Mutating a minibinder against an actinomycete metallo-beta-lactamase domain protein

The binder covers a patch of strands and loops on a metallo-beta-lactamase domain-containing protein from Actinomycetes. This surface mixes acidic and basic side chains with exposed backbone and a stretch rich in leucine and aromatic residues. The binder, 86 residues long, lays two helices across it. All structures and outcomes described here are computed predictions, not laboratory measurements.

Target sequence: MLVTHLGHSCLLVEIAERRLLVDPGTFTPGFEELTDIDAVLVTHQHPDHLDQERLPYLLRRNTGARLLSDPETAAQLREHRFDVDELPSRLLWKFGDVEVRPHLGAHAVIHADMPRIGNTGLTLSAPGGMSLFHPGDALDIDPGSVDVVAVPVNAPWCAMKESVDFVRRLAPSMFIPIHDGLLAPRGRQLYVGQIDRLAGEEVSLCDLAGRGPVDLTCCRS

Starting binder: PEGLSPEEREARRMAHRAMSGFIDRETRKIERLLEAGNLRKAQENFADLKDSYALHFAEFPDMDSINAQFGRAAAYLEREIERAAQ

Here is the predicted structure of the unmutated complex.
Amino acid sequence: MLVTHLGHSCLLVEIAERRLLVDPGTFTPGFEELTDIDAVLVTHQHPDHLDQERLPYLLRRNTGARLLSDPETAAQLREHRFDVDELPSRLLWKFGDVEVRPHLGAHAVIHADMPRIGNTGLTLSAPGGMSLFHPGDALDIDPGSVDVVAVPVNAPWCAMKESVDFVRRLAPSMFIPIHDGLLAPRGRQLYVGQIDRLAGEEVSLCDLAGRGPVDLTCCRS
Amino acid sequence: PEGLSPEEREARRMAHRAMSGFIDRETRKIERLLEAGNLRKAQENFADLKDSYALHFAEFPDMDSINAQFGRAAAYLEREIERAAQ
């Protein structure tokens, strides 16, 4: 499994000869230039996970790519004339040997006076390979046993202790810091470093920021 | 059949909507790929459609409307892909 952290919550996942792009949002530079994309997966409708202005340019470069999202985001995208499919809570999607398992839920609470929107977490796997879980912006999903977890490290809806509790509860082999787009470099170092210290003895940090494509089998310690 | 829980009824409604829409959208996407001369990607998308339907059928084998919709789409797409391959 080869993973590129393109910025914020955007991951390009290359697995079993397929290329899946997760959460191409407004904080992610250059995603519209990607080619050979098999699927674009959107966890929820917030602009930092879905840039609707650049998405048509990406899809034009990738005419066979499937666009999939949570039901609320799919409804919004259809109003803007996108050809999108919904990720229901129990239906697996296949891309060759790649399986996409959705986990339908709700975005973390931002404030009691703000409505909660939908959020779909995603498990990406293939036979004989590692599994990767991307939660979107929800820390209450139970994906079952997964090898790698993408962990939101900072957000208005998330205290650092909640990121720690999330990674401890899932107890993966490793975690990838995501949702870092609001942090200056010093703040990012603090949040990632503290979450890593507290994640647990058997949980390894795999920080992909600025590294380009990384083979996750090489990140294990 | 026995009464389904609210959660089970919702899961079935969502699966029906998702699969029905997916069959229709992928059929149009495969048609556009064939029109553009991209036979390889059309075949790939059709294989993925069949595999995703097989997983739906394994979970919900009694959705007669979906099973009929897929059967018509698959027969149509098989003919169109065969035609384009000649």

Each round mutates the working design, the best binder so far, and is compared with it.

Round 1. R25Y/S52T alters both helices. In helix 1, binder R25 forms salt bridges with target D83 and D85 and a hydrogen bond to the V84 backbone. In helix 2, binder S52 hydrogen-bonds to the backbone of target K94. The variant scores far below the starting design and is dropped. No reliable pose emerges. Losing a positive charge beside two aspartates is a plausible cause, although the branched threonine may also contribute.

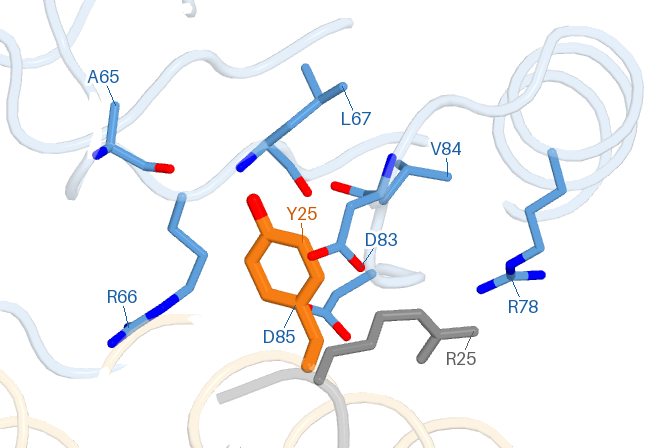
R25Y laid onto the starting pose near target D83, V84 and D85, with the old side chain gray, the new one orange and target residues blue. These views use one predicted model apiece and draw its polar contacts as dashes; a bond that most other predictions lack is treated as absent in the text.

Round 2. In M19I/K41M, the helix 1 methionine being replaced rests against target L91, while the helix 2 lysine pairs with target D38 and touches G64. Predicted affinity decreases sharply, and the binder cannot be placed with confidence. Methionine cannot keep the salt bridge, and isoleucine has less reach than the residue it replaces, so either mutation could be responsible.

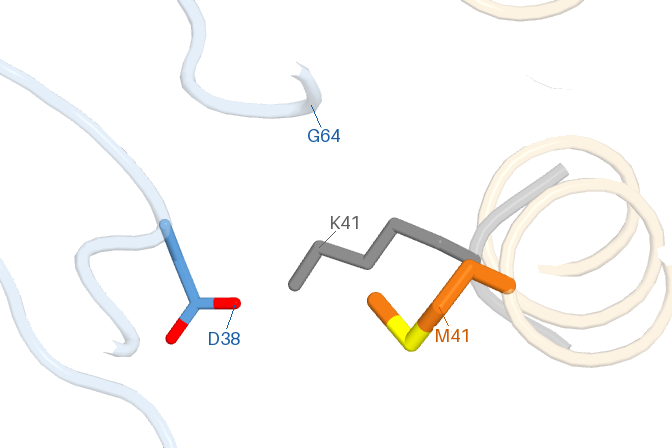
K41M laid onto the starting pose beside target D38 and G64.

Round 3. E44S/L55I changes two helix 2 residues. Binder E44 lies against target R18, close to the like charge of D38, and binder L55 contacts target L92 and K94. The pair scores below the starting design. S44 hydrogen-bonds to R18 and I55 keeps the leucine's partners, while binder E8 and M14 lose their contacts. The local interactions offer no clear explanation for the decline.

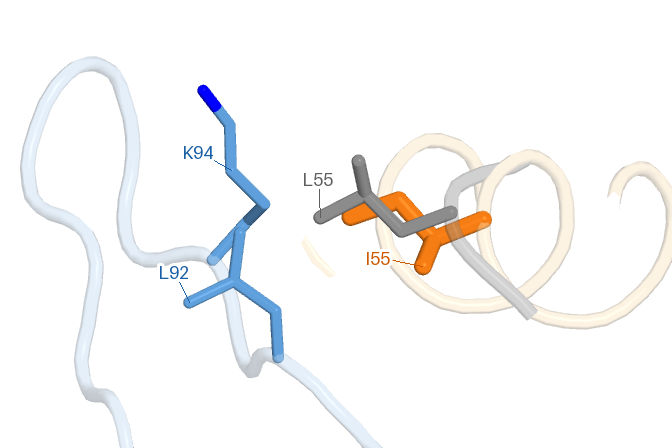
L55I with target L92 and K94.

Round 4. A15V/F22Y enlarges two helix 1 side chains. Binder A15 only grazes target P88, whereas binder F22 sits against target R66, D85 and W93. The result is a large decrease in predicted affinity, with no dependable pose. The added hydroxyl may be hard to accommodate, or valine may crowd the interface; the round cannot separate the two.

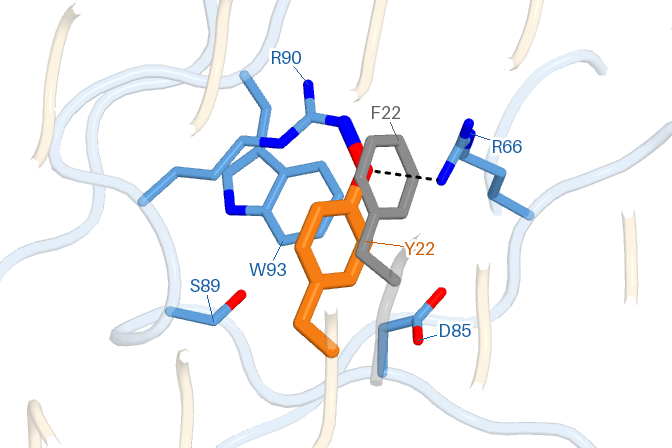
F22Y among target R66, D85 and W93.

Round 5. D51I replaces a helix 2 aspartate that lies against target K94. This single mutation scores far below the starting design, and its binding pose is uncertain. A branched hydrocarbon is probably a poor substitute for a small acid beside a lysine, even though the aspartate forms no salt bridge there.

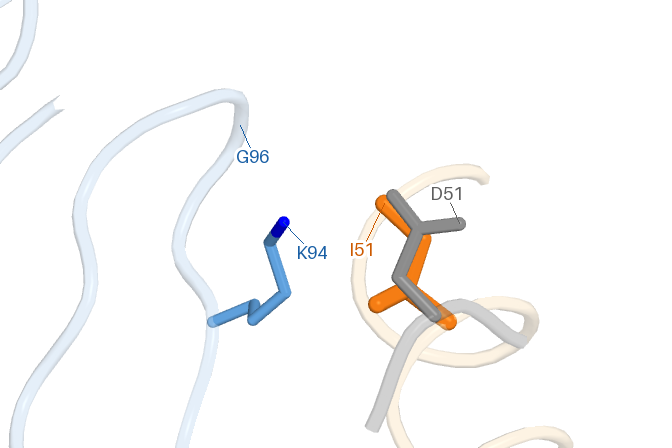
D51I near target K94 and G96.

Round 6. S52N lengthens the helix 2 side chain at a position that hydrogen-bonds to the backbone of target K94. Predicted affinity is essentially unchanged, so the starting design stays. N52 keeps the bond and reaches target W93, but binder E8 and M14 lose their contacts. Gains and losses may simply balance.

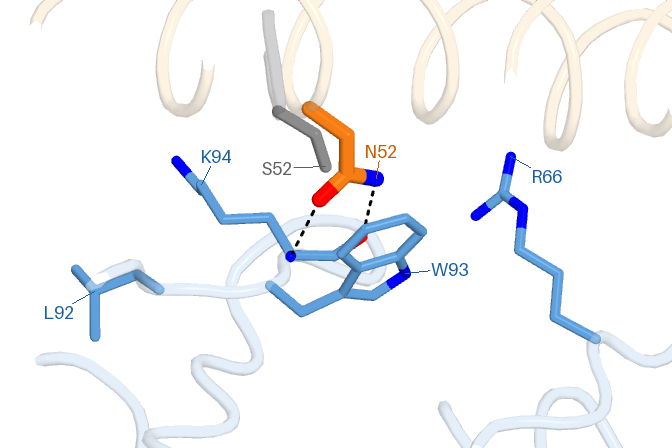
S52N beside target W93 and K94.

Round 7. E44Q removes the charge from the helix 2 glutamate that touches target R18 and sits near D38. The variant scores above the starting design and becomes the working design. Q44 still rests on R18, and relief of the repulsion from D38 is the likely benefit. Serine also removes that charge in round 3, but it is shorter and comes with a second mutation. Binder E8 and M14 disengage here too, so their loss alone does not predict an outcome.

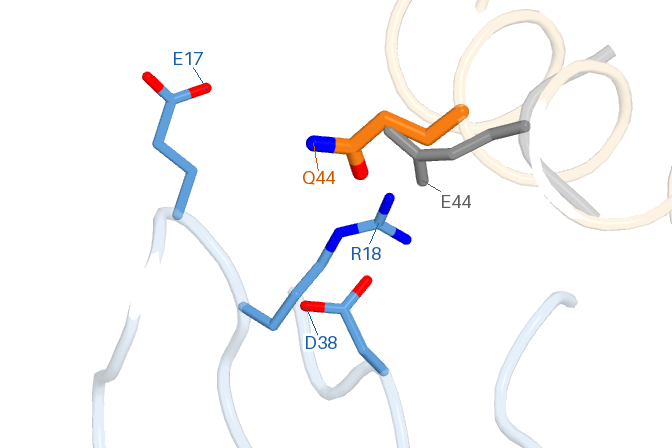
E44Q with target R18 and D38.

Round 8. K41R exchanges one positive residue for another in helix 2. In the working design, the lysine forms a salt bridge with target D38 and a hydrogen bond to the D36 backbone. Predicted affinity decreases, and lysine stays. Arginine preserves the salt bridge but bonds to the backbone of target I37 instead, and binder D48 loses contact with target K94. The bulkier group may shift the helix unfavorably, which suggests that charge alone is not enough here.

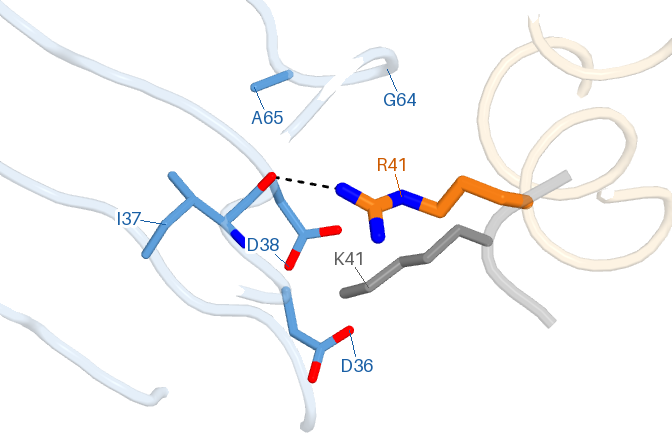
K41R near target D36, I37 and D38.

Round 9. E26K reverses a charge in helix 1. The glutamate, paired with target R66 in the starting design, now only brushes it. The variant scores far below the working design and yields no trustworthy pose. Repulsion between lysine and R66 is the likely reason, since charges act at a distance even where direct contact is slight.

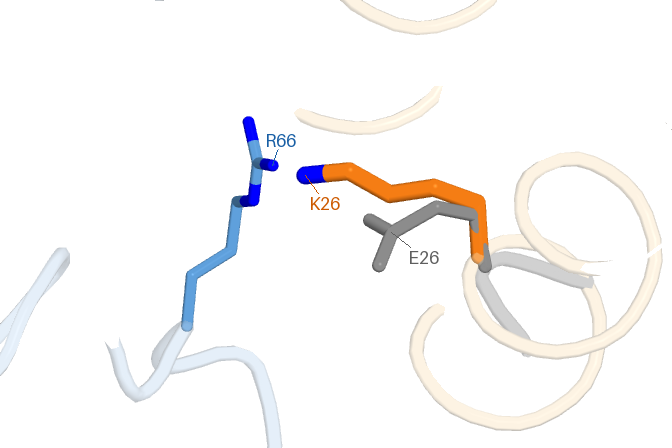
E26K laid onto the working design's pose beside target R66.

Round 10. K29R replaces a helix 1 lysine that touches target G64 and hydrogen-bonds to the A65 backbone. Predicted affinity increases, and the mutation joins E44Q in the working design. R29 keeps both interactions and also lies against target R66, while binder R32 gains a hydrogen bond to the backbone of target T63. The broader contact with this loop appears to outweigh the nearby positive charge of R66.

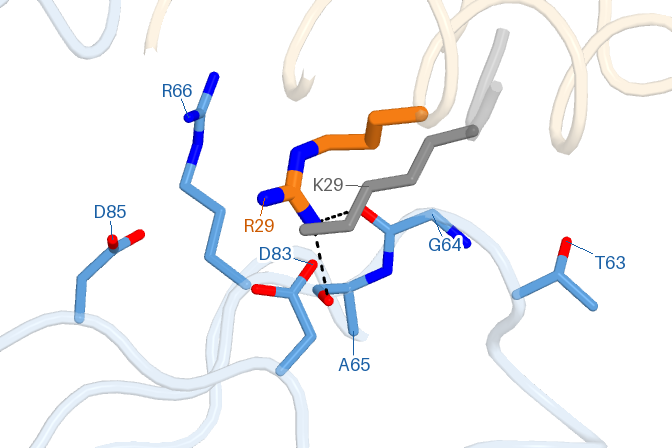
K29R with target G64, A65 and R66.

Round 11. R32N shortens the helix 1 residue that hydrogen-bonds to the backbone of target T63. It scores below the working design and is set aside. N32 hardly reaches T63, suggesting that this position needs a long side chain to span the gap.

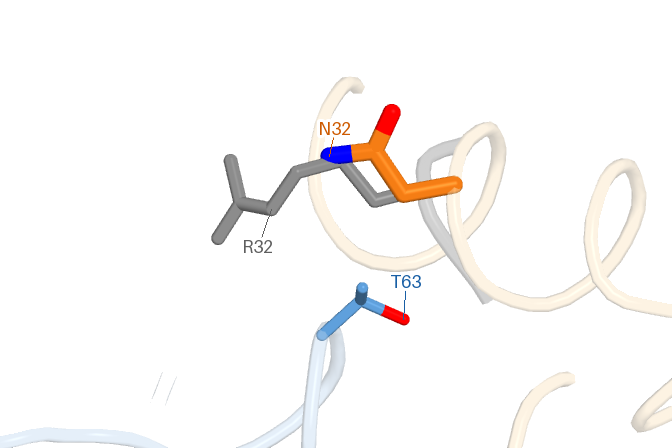
R32N beside target T63.

Round 12. S52N/H56F changes two residues one turn apart in helix 2. Binder S52 touches target W93 and bonds to the K94 backbone, while binder H56 has no consistent partner. Together the mutations score above the working design, and both are carried forward. N52 keeps the serine's interactions and adds packing against K94, and F56 settles on target L91. A nonpolar ring suits that leucine, and S52N alone makes little difference in round 6, which points toward F56. However, H56F is never tested alone and the background has changed, so the gain belongs to the pair.

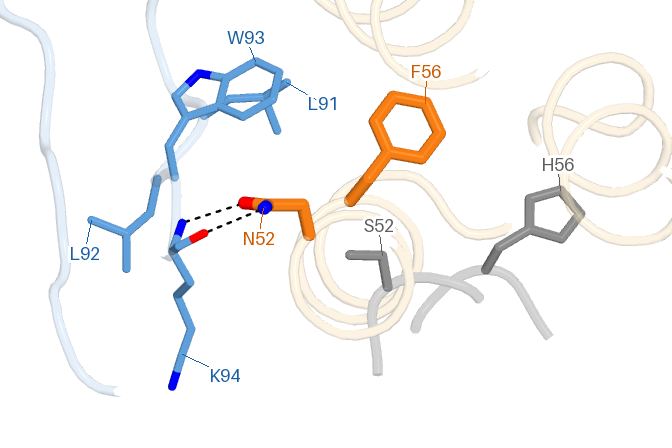
S52N/H56F along target L91, L92, W93 and K94.

Round 13. D48N turns a helix 2 acid into its amide. The aspartate forms salt bridges with target R18 and R66, touches F95 and hydrogen-bonds to the G96 backbone. Predicted affinity decreases greatly, so aspartate is retained. N48 still contacts F95 and bonds to the backbone of G96, and now K94 as well, but both salt bridges are gone. Because the shape barely changes, the negative charge is probably what matters.

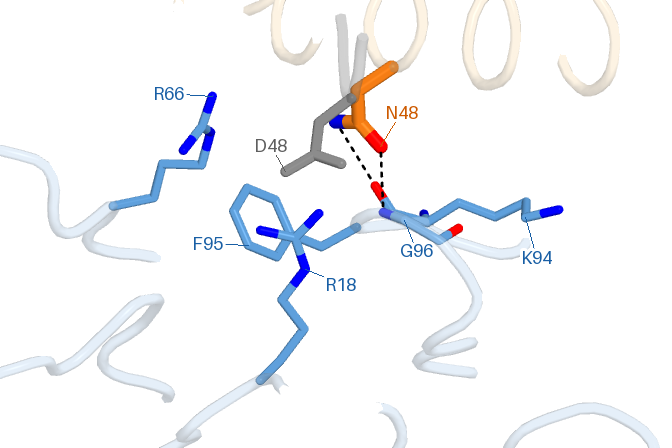
D48N among target R18, R66, F95 and G96.

Round 14. R17K replaces the helix 1 arginine that forms a salt bridge with target E86. The variant scores level with the working design and is not adopted. K17 keeps the bridge, although it sits near target R78. Either positive side chain seems to serve.

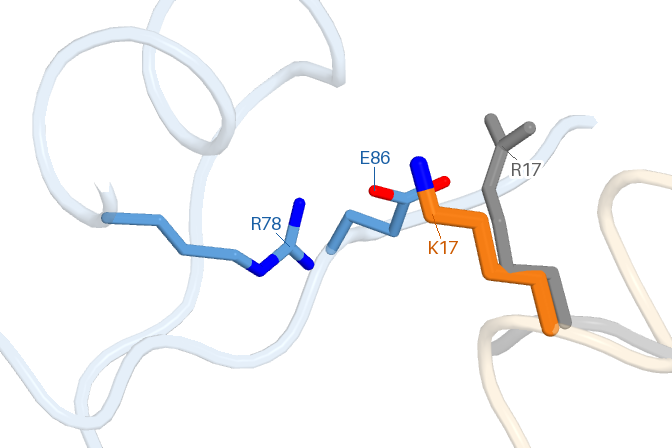
R17K with target R78 and E86.

Round 15. M14F puts a ring in place of the helix 1 methionine that rests on target P88 and L104. Predicted affinity holds about steady, and methionine remains. F14 keeps both partners and adds target P71 and E86, while binder A15 loses touch with target L91. The site apparently has room for a larger residue but does not reward it.

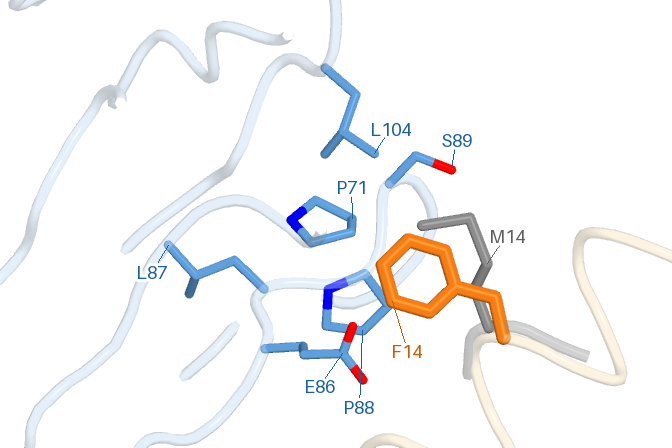
M14F among target P71, E86, P88 and L104.

Round 16. E8A/F22L trims two helix 1 residues. Binder E8 pairs with target R90. Binder F22 lies against target D85 and W93, and its backbone hydrogen-bonds to D85. This variant scores below the working design and is discarded. A8 makes no lasting contact, L22 touches R66 and W93 but leaves D85, and binder D48 loses its salt bridge to target R66. The smaller leucine may unsettle this cluster, though the lost R90 pairing could also contribute.

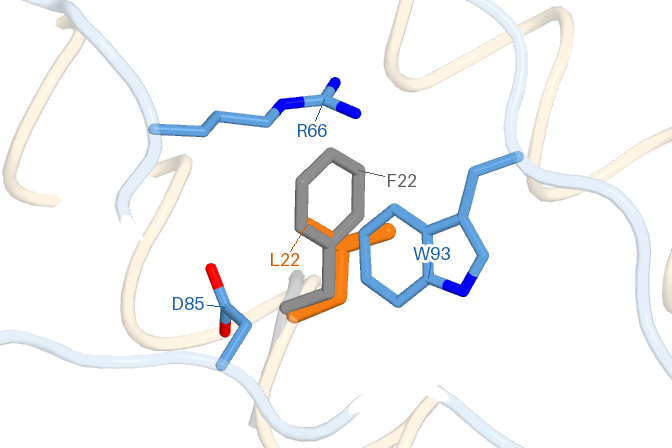
F22L with target R66, D85 and W93.

The best design overall comes from round 12 and carries K29R/E44Q/S52N/H56F. It scores far above the starting design, and its interface is predicted with confidence.

Final binder: PEGLSPEEREARRMAHRAMSGFIDRETRRIERLLEAGNLRKAQQNFADLKDNYALFFAEFPDMDSINAQFGRAAAYLEREIERAAQ

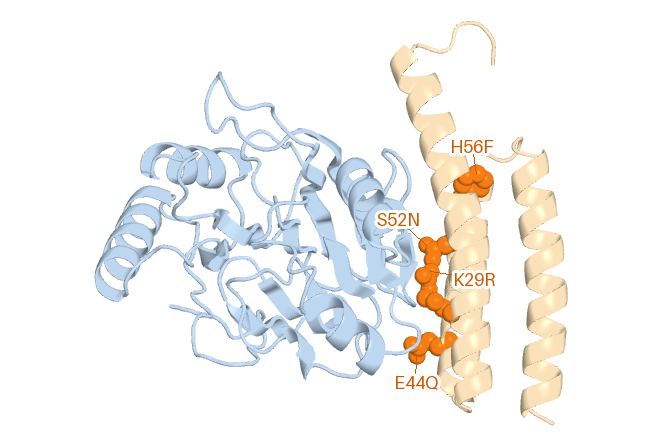
The final complex, with the target pale blue, the binder pale orange and the side chains that differ from the start as orange spheres.

For this target, the predictions favor charges matched to each part of the surface. Binder D48 should stay acidic to engage target R18 and R66, as should E26 beside R66. Binder R25, R29 and R32 supply long, positive side chains to the patch around target D83 and D85. Near target D38, the preference is for lysine at binder position 41 and neutral glutamine at 44.

Along target L91 to K94, the favored binder residues are F22 against W93, N52 at the K94 backbone and F56 on L91, though their evidence comes mainly from paired mutations. Positions 14 and 17 are more forgiving, accepting methionine or phenylalanine and arginine or lysine, respectively. The predictions argue against neutralizing binder D48, reversing the charge of E26, shortening R32, enlarging K41 to arginine or placing isoleucine at position 51.